# Side-chain swaps in a minibinder against an isochorismatase-like domain-containing protein

The binder covered a surface formed mainly by two helices of its target, an isochorismatase-like domain-containing protein. Small and nonpolar side chains filled the middle of this patch, while an acidic loop and a polar stretch near the end of the chain bordered it.

Target sequence: MAYYAPQSHLRQEPIRNPHTACALFIDTQNYNCHRDGAIYKKLEGSSRAEDPGVSYFFSRLESVCKPAWVALQTLCRTSGVEVMYTVIQSLTKDGRDRSQDYVISGFHVPPGCWDAQVIDELGPGPDEMVLPKTSSSVFNSTNIDFILRSMGKRHLILAGCVTDQCVAHAVMDACDLGYCVTLLPDATATYSPQRQEAALAAIGGYCRMRTVEQLAEELNKQKTQLPPLTAAAEAAPQDED

Starting binder sequence: MLEELFERIKEVMEENEGDVEEVKEILNEIIRAIRKEGKRLHNKKSPLFKMLMELQDAVAEFFKKR

The predicted pose of the binder on its target:
């Protein structure tokens, strides 16, 4: 609940033109979203198997998030919404370009490895961008802001993991940079239900929240009889009484 | 359920009169069905996964021409 948004209805405005929107799948990669991902091998090296948080994460991922991610990807590709992905991945082999947080956390995913690949269920299209990042917020270690502005994007639809870290950081930075943000709670996951709930409560003032189904209903309304974006920009004036 | 919806939407799109509103309605049904039956889409080699990817392209092309 947003307690400091007296015009909170303005944050709830629907996406009116899907061509101004971008869906961002945050860190939906093998490293952390596949049971064989290397993040879990480090846990295995000291007894990671059966970790309750990991068990919860994969249960939610498989029963809730992966279906939501495939549905979101389908919706966006059929609606003219740009689809983009972030991955935890260094640009250098030894990972010397990582943020201090990633070094301390032990997050090292070098280029060209299986761990850096988006999961098979979401295989990126040939012209869909995948941005390697070395920070929690994609805005801190990539040129995504420049890319989004160059493409005329004003709306971000955020999904992926983990809800209270990379996703939350992206929500807050995107809002602070002036994007309209839609977070999909049914398309995000973290390592406990308590963390999931707390993250959504903390970031709710910076975004609107929709399920994938609600977003589909909203976007379906906007596609009917809309002119192309360039044609709409050249349309007749709207100053009539 | 997914297979039936894929057949229905293809059939509507292939008609010369292609009803945009009907395609949109079936697409929303497909979105809901993916949420219910999504476990069947875990393997990108499966026929169902391949059908979904082909459908995405076909629907996108349908709306581009409209």
């Amino acid at each position: 609940m947003a307690y400091y948004a007296p015009q909170s209805h303005l944050r709830q405005e629907p996406i009116r033109n899907p061509h101004t929107a971008c869906a961002l799948f945050i860190d939906t990669q093998n490293y952390n979203c596949h049971r064989d991902g290397a993040i879990y091998k480090k846990l295995e090296g000291s007894s990671r198997a059966e970790d309750p948080g990991v068990s919860y994460f994969f249960s939610r991922l498989e029963s809730v998030c992966k279906p939501a991610w495939v549905a979101l990807q389908t919706l966006c590709r059929t609606s003219g919404v740009e689809v983009m992905y972030t991955v935890i991945q260094s640009l250098t082999k030894d990972g010397r370009d990582r943020s201090q947080d990633y070094v301390i956390s032990g997050f090292h995913v070098p280029p060209g490895c299986w761990d850096a690949q988006v999961i098979d269920e979401l295989g990126p299209g040939p012209d869909e961008m995948v941005l390697p990042k070395t920070s929690s917020s994609v805005f801190n270690s990539t040129n995504i802001d420049f890319i989004l502005r160059s493409m005329g994007k004003r709306h971000l639809i955020l999904a992926g993991c983990v809800t209270d870290q990379c996703v939350a950081h992206a929500v807050m930075d995107a809002c602070d940079l002036g994007y309209c943000v839609t977070l999909l709670p049914d398309a995000t996951a973290t390592y406990s239900p308590q963390r999931q709930e707390a993250a959504l409560a903390a970031i709710g003032g910076y975004c609107r929240m929709r399920t994938v189904e609600q977003l589909a209903e909203e976007l379906n309304k906007q596609k009917t009889q809309l002119p192309p974006l360039t044609a709409a920009a050249e349309a007749a004036p709207q100053d009539e009484d | 359920m997914l297979e039936e919806l894929f057949e229905r939407i293809k059939e509507v799109m292939e008609e010369n009169e292609g009803d945009v509103e009907e395609v949109k309605e079936i697409l929303n049904e497909i979105i809901r069905a993916i949420r219910k039956e999504g476990k069947r889409l875990h393997n990108k080699k499966s026929p169902l996964f391949k059908m979904l990817m082909e459908l995405q392209d076909a629907v996108a092309e349908f709306f581009k021409k409209r």

The 66-residue minibinder met this surface with its second and third helices and the loop between them. Computation, rather than experiment, supplied every structure and every verdict on whether binding rose, fell or held. Each candidate was made by swapping binder residues in the parent sequence, meaning the best design up to that point.

Candidate 1. The swaps were leucine 27 to histidine, isoleucine 31 to serine and isoleucine 34 to valine. Predicted affinity worsened greatly. In the parent, Leu27 rested on target Thr78, Ile31 on target Ala71, Thr74, Leu75 and Ala216, and Ile34 on target Val70, Ala71 and Thr74. The candidate could not be placed reliably on the target. Smaller or more polar side chains probably undermined this nonpolar core, although no single swap could be blamed. The parent was kept.

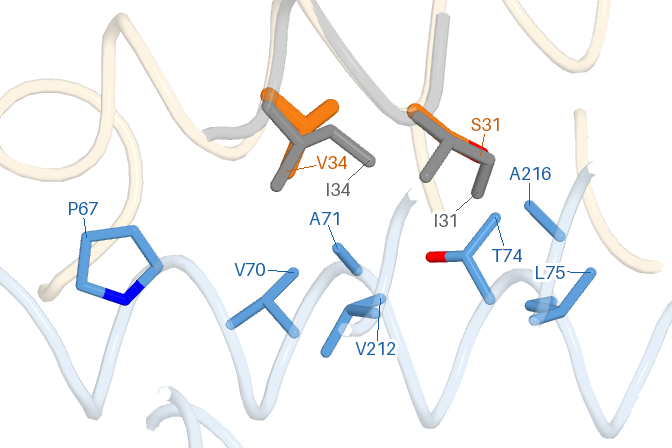
Isoleucine 31 to serine and isoleucine 34 to valine, overlaid on the parent's pose near target Val70, Ala71 and Leu75, with old side chains gray, new ones orange and target residues blue. The close-ups each come from a single predicted structure, whose polar contacts are dashed; the text counts only contacts that most of the models share.

Candidate 2. Under the swap of lysine 44 to glutamate, predicted affinity went down sharply. Lys44, in the binder's loop, had formed a salt bridge with target Asp120, and no trustworthy pose emerged for its replacement. A negative charge beside target Asp120 and Glu121 was plausibly repelled. The swap was dropped.

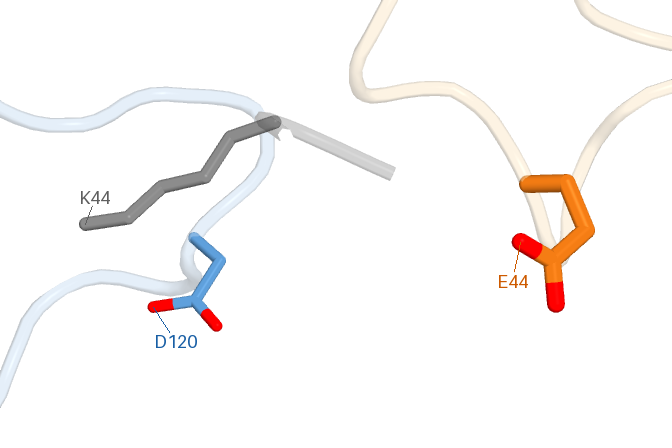
Lysine 44 to glutamate, overlaid on the parent's pose beside target Asp120.

Candidate 3. Owing to the swap of alanine 60 to glutamate, the modelled complex weakened greatly. Ala60, on the third helix, had grazed target Arg77 and Thr78. Glu60 only brushed the arginine, forming no salt bridge, and binder Lys24 lost contact with target Lys223. These small shifts did not explain so large a loss, though the site may have suited a small side chain. Alanine stayed.

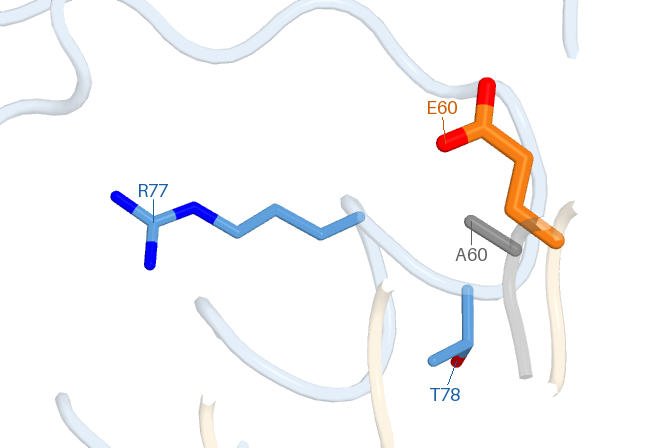
Alanine 60 to glutamate, beside target Arg77 and Thr78.

Candidate 4. Swapping histidine 42 to arginine, glutamine 56 to tyrosine and alanine 60 to leucine was instructive, because it severely impaired predicted binding. Gln56 had hydrogen-bonded to target Thr74 and Arg77, whereas His42 only skimmed target Glu121 and Ala60 made little contact. No dependable pose was found. Lost hydrogen bonds or crowding by the larger residues could have been responsible, and the parent was retained.

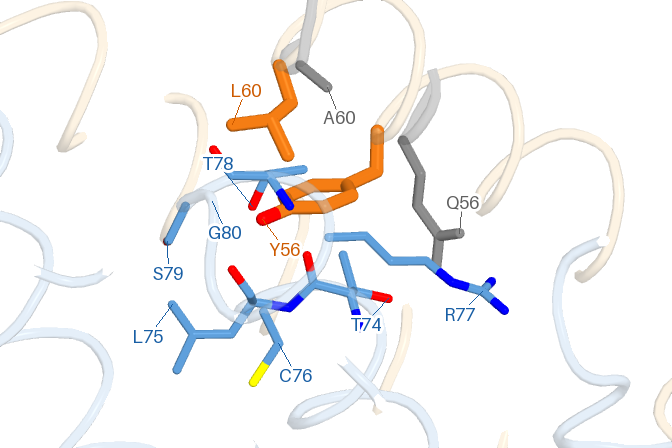
Glutamine 56 to tyrosine and alanine 60 to leucine, overlaid on the parent's pose near target Thr74, Arg77 and Thr78.

Candidate 5. The swaps of glutamate 21 to tyrosine, lysine 44 to histidine and phenylalanine 63 to alanine greatly reduced computed affinity. Glu21 and Phe63 had lain against target Thr224 and Lys223, respectively, while Lys44 paired with target Asp120. The candidate's placement was too uncertain to reveal new contacts, but it may have loosened two edges of the interface at once. It was discarded.

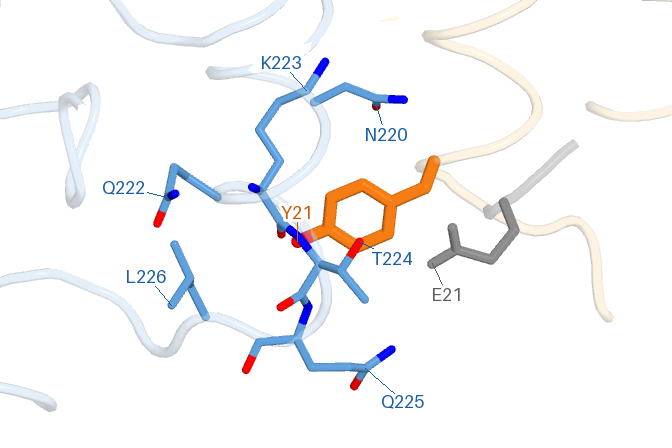
Glutamate 21 to tyrosine, overlaid on the parent's pose near target Lys223 and Thr224.

Candidate 6. With lysine 44 swapped to proline, the target was predicted to be held far more tightly. Pro44 gave up the salt bridge but nestled against both Asp120 and Glu121 of the target. Elsewhere, binder Asn28 reached target Ala216, and binder Lys24 left target Thr224. Proline restricts the backbone and may have steadied the loop in a shape that fitted. Since the salt bridge was dispensable, its loss alone seemed unlikely to explain the earlier glutamate result. This candidate became the parent sequence.

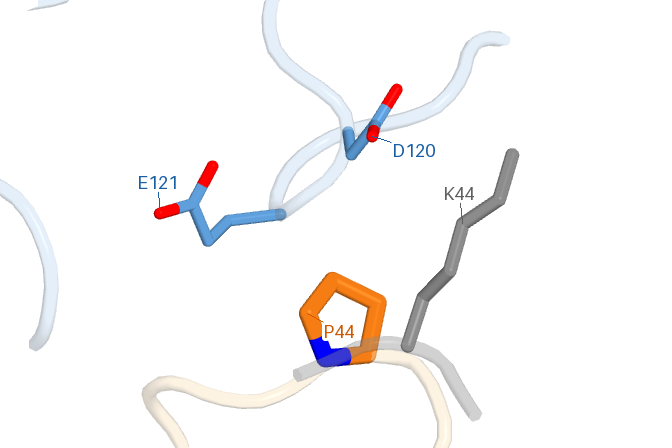
Lysine 44 to proline, beside target Asp120 and Glu121.

Candidate 7. The swaps were leucine 27 to valine, isoleucine 31 to valine and leucine 52 to asparagine. Predicted affinity worsened steeply. Val27 only grazed target Leu75 and Thr78, and Val31 kept target Leu75 and Ala216 but lost Ala71 and Thr74. Asn52 hydrogen-bonded to target Thr74, which Leu52 had merely brushed. Neither that bond nor new contacts from binder Leu41 and His42 compensated, perhaps because so much nonpolar bulk had gone. The parent stood.

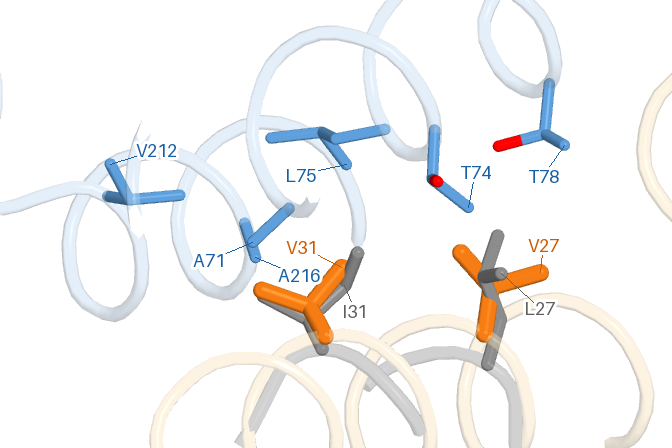
Leucine 27 and isoleucine 31 each to valine, near target Leu75, Thr78 and Ala216.

Candidate 8. Under the swaps of asparagine 28 to valine, isoleucine 34 to valine and arginine 66 to asparagine, computed affinity held steady. Val28 added target Glu217 to the existing contacts with target Ala216 and Asn220, while the shorter Val34 lost target Thr74. The binder's previously unengaged last residue made a backbone hydrogen bond to target Gln225. Gains and losses may have cancelled, and nothing was carried forward.

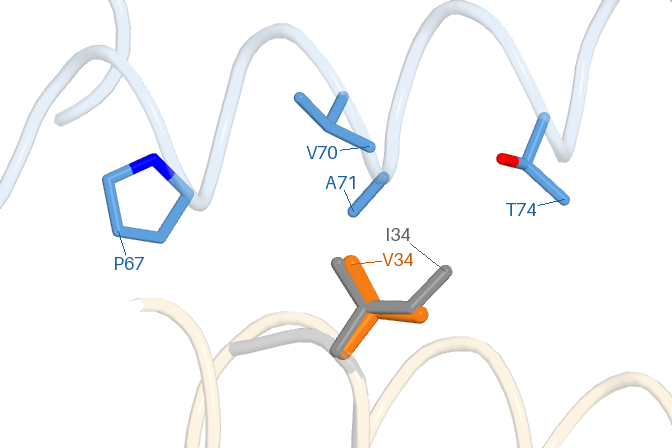
Isoleucine 34 to valine, near target Val70, Ala71 and Thr74.

Candidate 9. Owing to the swaps of glutamate 21 to glutamine, arginine 32 to lysine and arginine 35 to leucine, the modelled complex strengthened. Arg35 had formed salt bridges with target Asp186 and Glu213. Leu35 surrendered both but stayed against target Ala68, Ala71 and Glu213. Lys32 settled onto target Glu213, which Arg32 had only skimmed, and position 21 had no lasting contact before or after. Leucine plausibly suited the two alanines better than a charged residue did, though its share was not isolated. All three swaps entered the parent sequence.

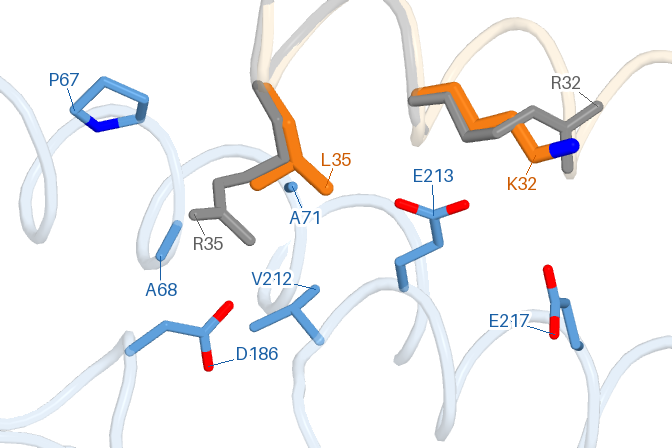
Arginine 32 to lysine and arginine 35 to leucine, near target Ala68, Ala71, Asp186 and Glu213.

Candidate 10. Lysine 24 to arginine was worth a look, because it hardly moved predicted binding. Both residues leaned on target Asn220, but arginine lacked lysine's hydrogen bond to the backbone of target Gln222. That bond therefore seemed to contribute little, as is common where water can compete. Lysine stayed.

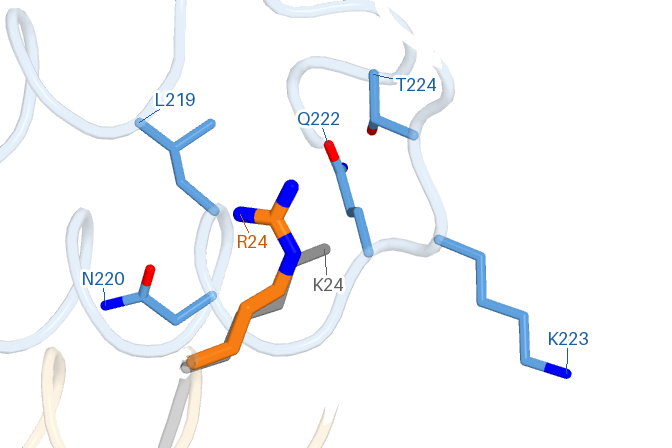
Lysine 24 to arginine, near target Asn220 and Gln222.

Candidate 11. The swaps of glutamine 21 to aspartate, lysine 24 to arginine and asparagine 28 to valine were about neutral for computed affinity. Position 21 remained unengaged, Arg24 only brushed target Asn220 and Thr224, and Val28 lay against target Asn220 without asparagine's hydrogen bond. Binder Lys32 gained a salt bridge with target Glu217 and binder Leu35 reached target Val212, possibly offsetting the losses. The parent was unchanged.

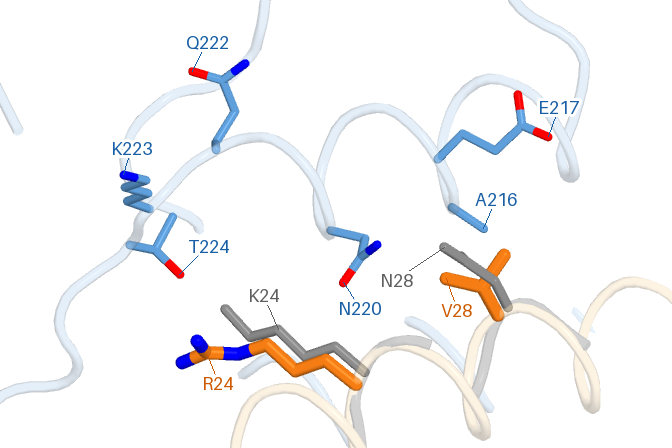
Lysine 24 to arginine and asparagine 28 to valine, near target Glu217, Asn220 and Thr224.

Candidate 12. With lysine 24 swapped to asparagine, asparagine 28 to aspartate and phenylalanine 49 to asparagine, the target was expected to be held more weakly. Asn24 touched target Asn220, Lys223 and Thr224 but lacked the bond to target Gln222, while Asp28 preserved the bond to target Asn220. Asn49 lost the phenyl ring's contact with target Glu121, as did binder Pro44. Poorer coverage of that loop, or added negative charge near an acidic target helix, may have been the cause. The candidate was set aside.

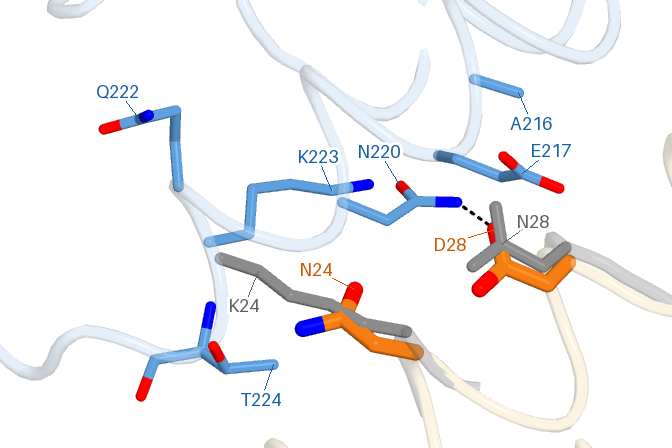
Lysine 24 to asparagine and asparagine 28 to aspartate, near target Glu217, Asn220 and Lys223.

Candidate 13. The swap was valine 59 to asparagine, and predicted affinity worsened. Both side chains sat against target Thr78, but binder Lys24 stopped packing against target Asn220 and binder Pro44 slipped off target Glu121. Valine probably matched the threonine's methyl group better, since covering an amide without a hydrogen-bond partner is costly. Valine was retained.

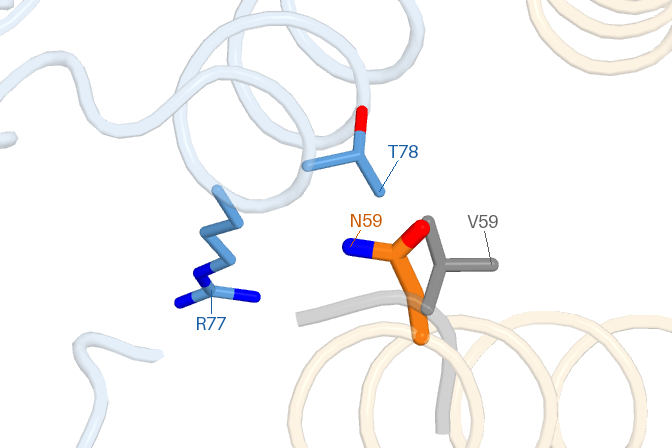
Valine 59 to asparagine, beside target Arg77 and Thr78.

Candidate 14. Under the swap of lysine 65 to serine, modelled affinity stayed level. Neither residue, at the end of the third helix, made a lasting contact with the target, which likely explained the tolerance. A salt bridge appeared between binder Lys32 and target Glu217 without evident benefit. The parent was kept.

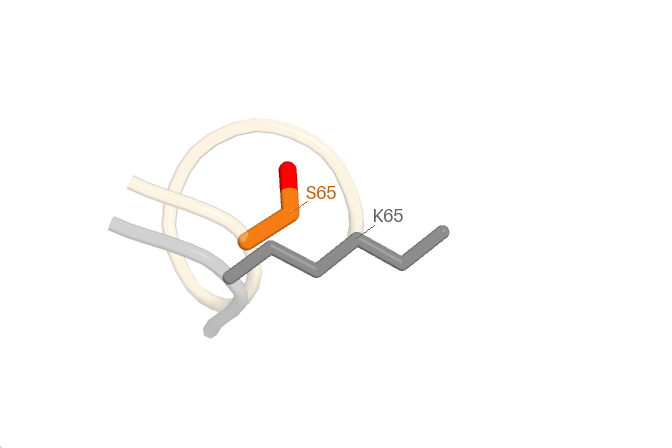
Lysine 65 to serine, with no target residue near enough to draw.

Candidate 15. After the swap of methionine 53 to lysine, the predicted complex remained about as stable as before. Met53 had lightly touched target Gln73 and Arg77. Lys53 hydrogen-bonded to the glutamine but brought its positive charge close to the arginine, so attraction and repulsion may have balanced. Methionine stayed.

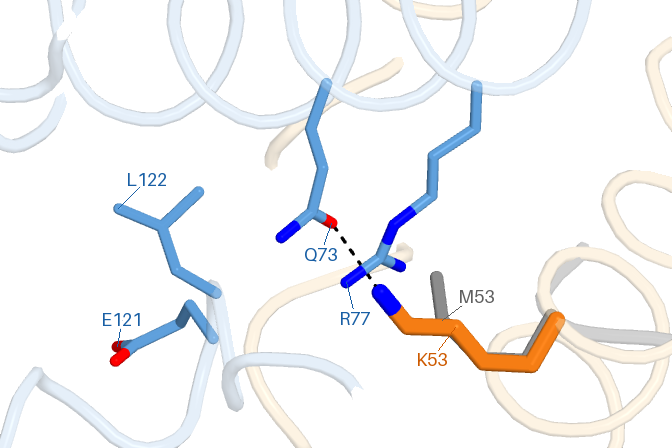
Methionine 53 to lysine, near target Gln73 and Arg77.

Candidate 16. Swapping leucine 27 to isoleucine, isoleucine 31 to valine and histidine 42 to leucine merited a look, because it left predicted binding much the same. Ile27 sat more loosely on target Thr78, and Val31 retained only target Ala216. Leu42, however, met target Lys66, and binder Asn28 regained target Ala216. Tolerance of Val31 here suggested that it had not caused the loss in candidate 7 by itself. The parent stood.

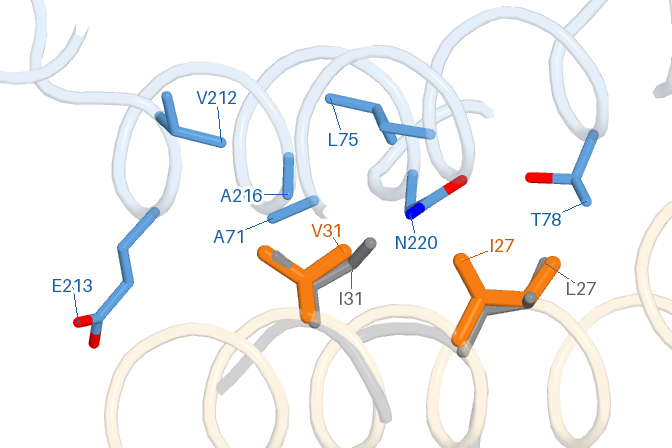
Leucine 27 to isoleucine and isoleucine 31 to valine, near target Leu75, Thr78 and Ala216.

Candidate 17. The asparagine 28 to valine swap, made alone, was roughly neutral for predicted affinity. Valine stayed against target Asn220 but could not hydrogen-bond to it. Binder Lys32 paired with target Glu217, while binder Pro44 lost target Glu121. As in candidate 11, the hydrogen bond appeared optional. The swap was not adopted.

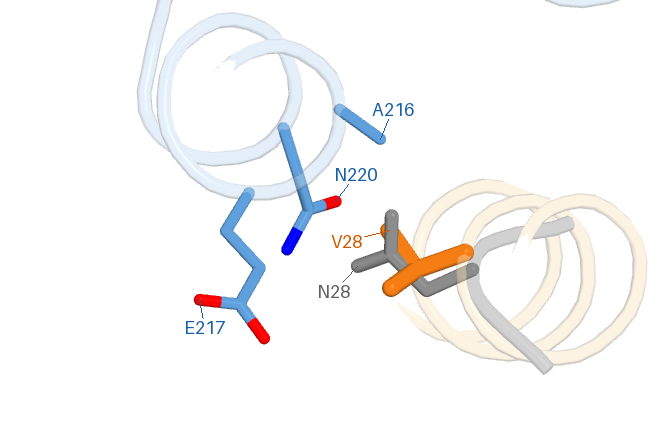
Asparagine 28 to valine, near target Ala216, Glu217 and Asn220.

The best design overall was candidate 9, which carried lysine 44 to proline together with glutamate 21 to glutamine, arginine 32 to lysine and arginine 35 to leucine. It was predicted to bind far better than the starting binder, and its interface was modelled with confidence.

Final binder sequence: MLEELFERIKEVMEENEGDVQEVKEILNEIIKAILKEGKRLHNPKSPLFKMLMELQDAVAEFFKKR

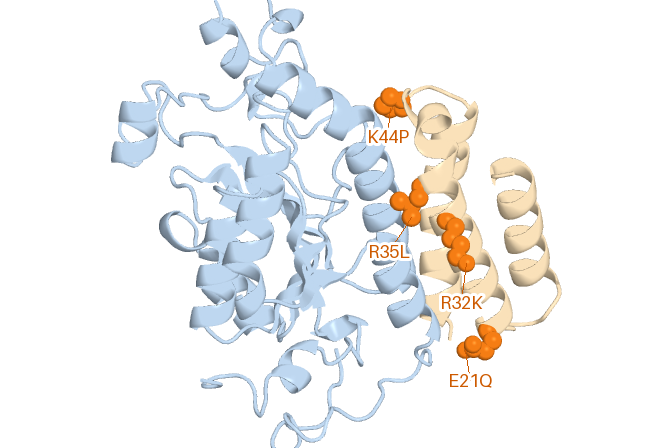
The whole final complex, with the target pale blue, the binder pale orange and the side chains that differ from the start as orange spheres.

Taken together, the predictions favored a nonpolar face on the binder's second helix, with Leu27, Ile31, Ile34 and Leu35 covering the target helix from Ala68 to Thr78 and reaching target Glu213 and Ala216. On the third helix, they favored nonpolar Val59 against target Thr78 and a small Ala60. The best design also kept Gln56 hydrogen-bonded to target Thr74 and Arg77, and Phe49 against target Glu121, although neither was tested alone. The clearest single gain came from proline at binder position 44, facing the target's acidic loop.

Binder positions 24, 28, 53 and 65 accepted some swaps with little predicted effect. The predictions disfavored glutamate at 44 or 60, asparagine at 59, and combinations that made the nonpolar core both smaller and more polar. On this surface, close nonpolar packing and a well-shaped loop appeared to matter more than additional salt bridges or hydrogen bonds.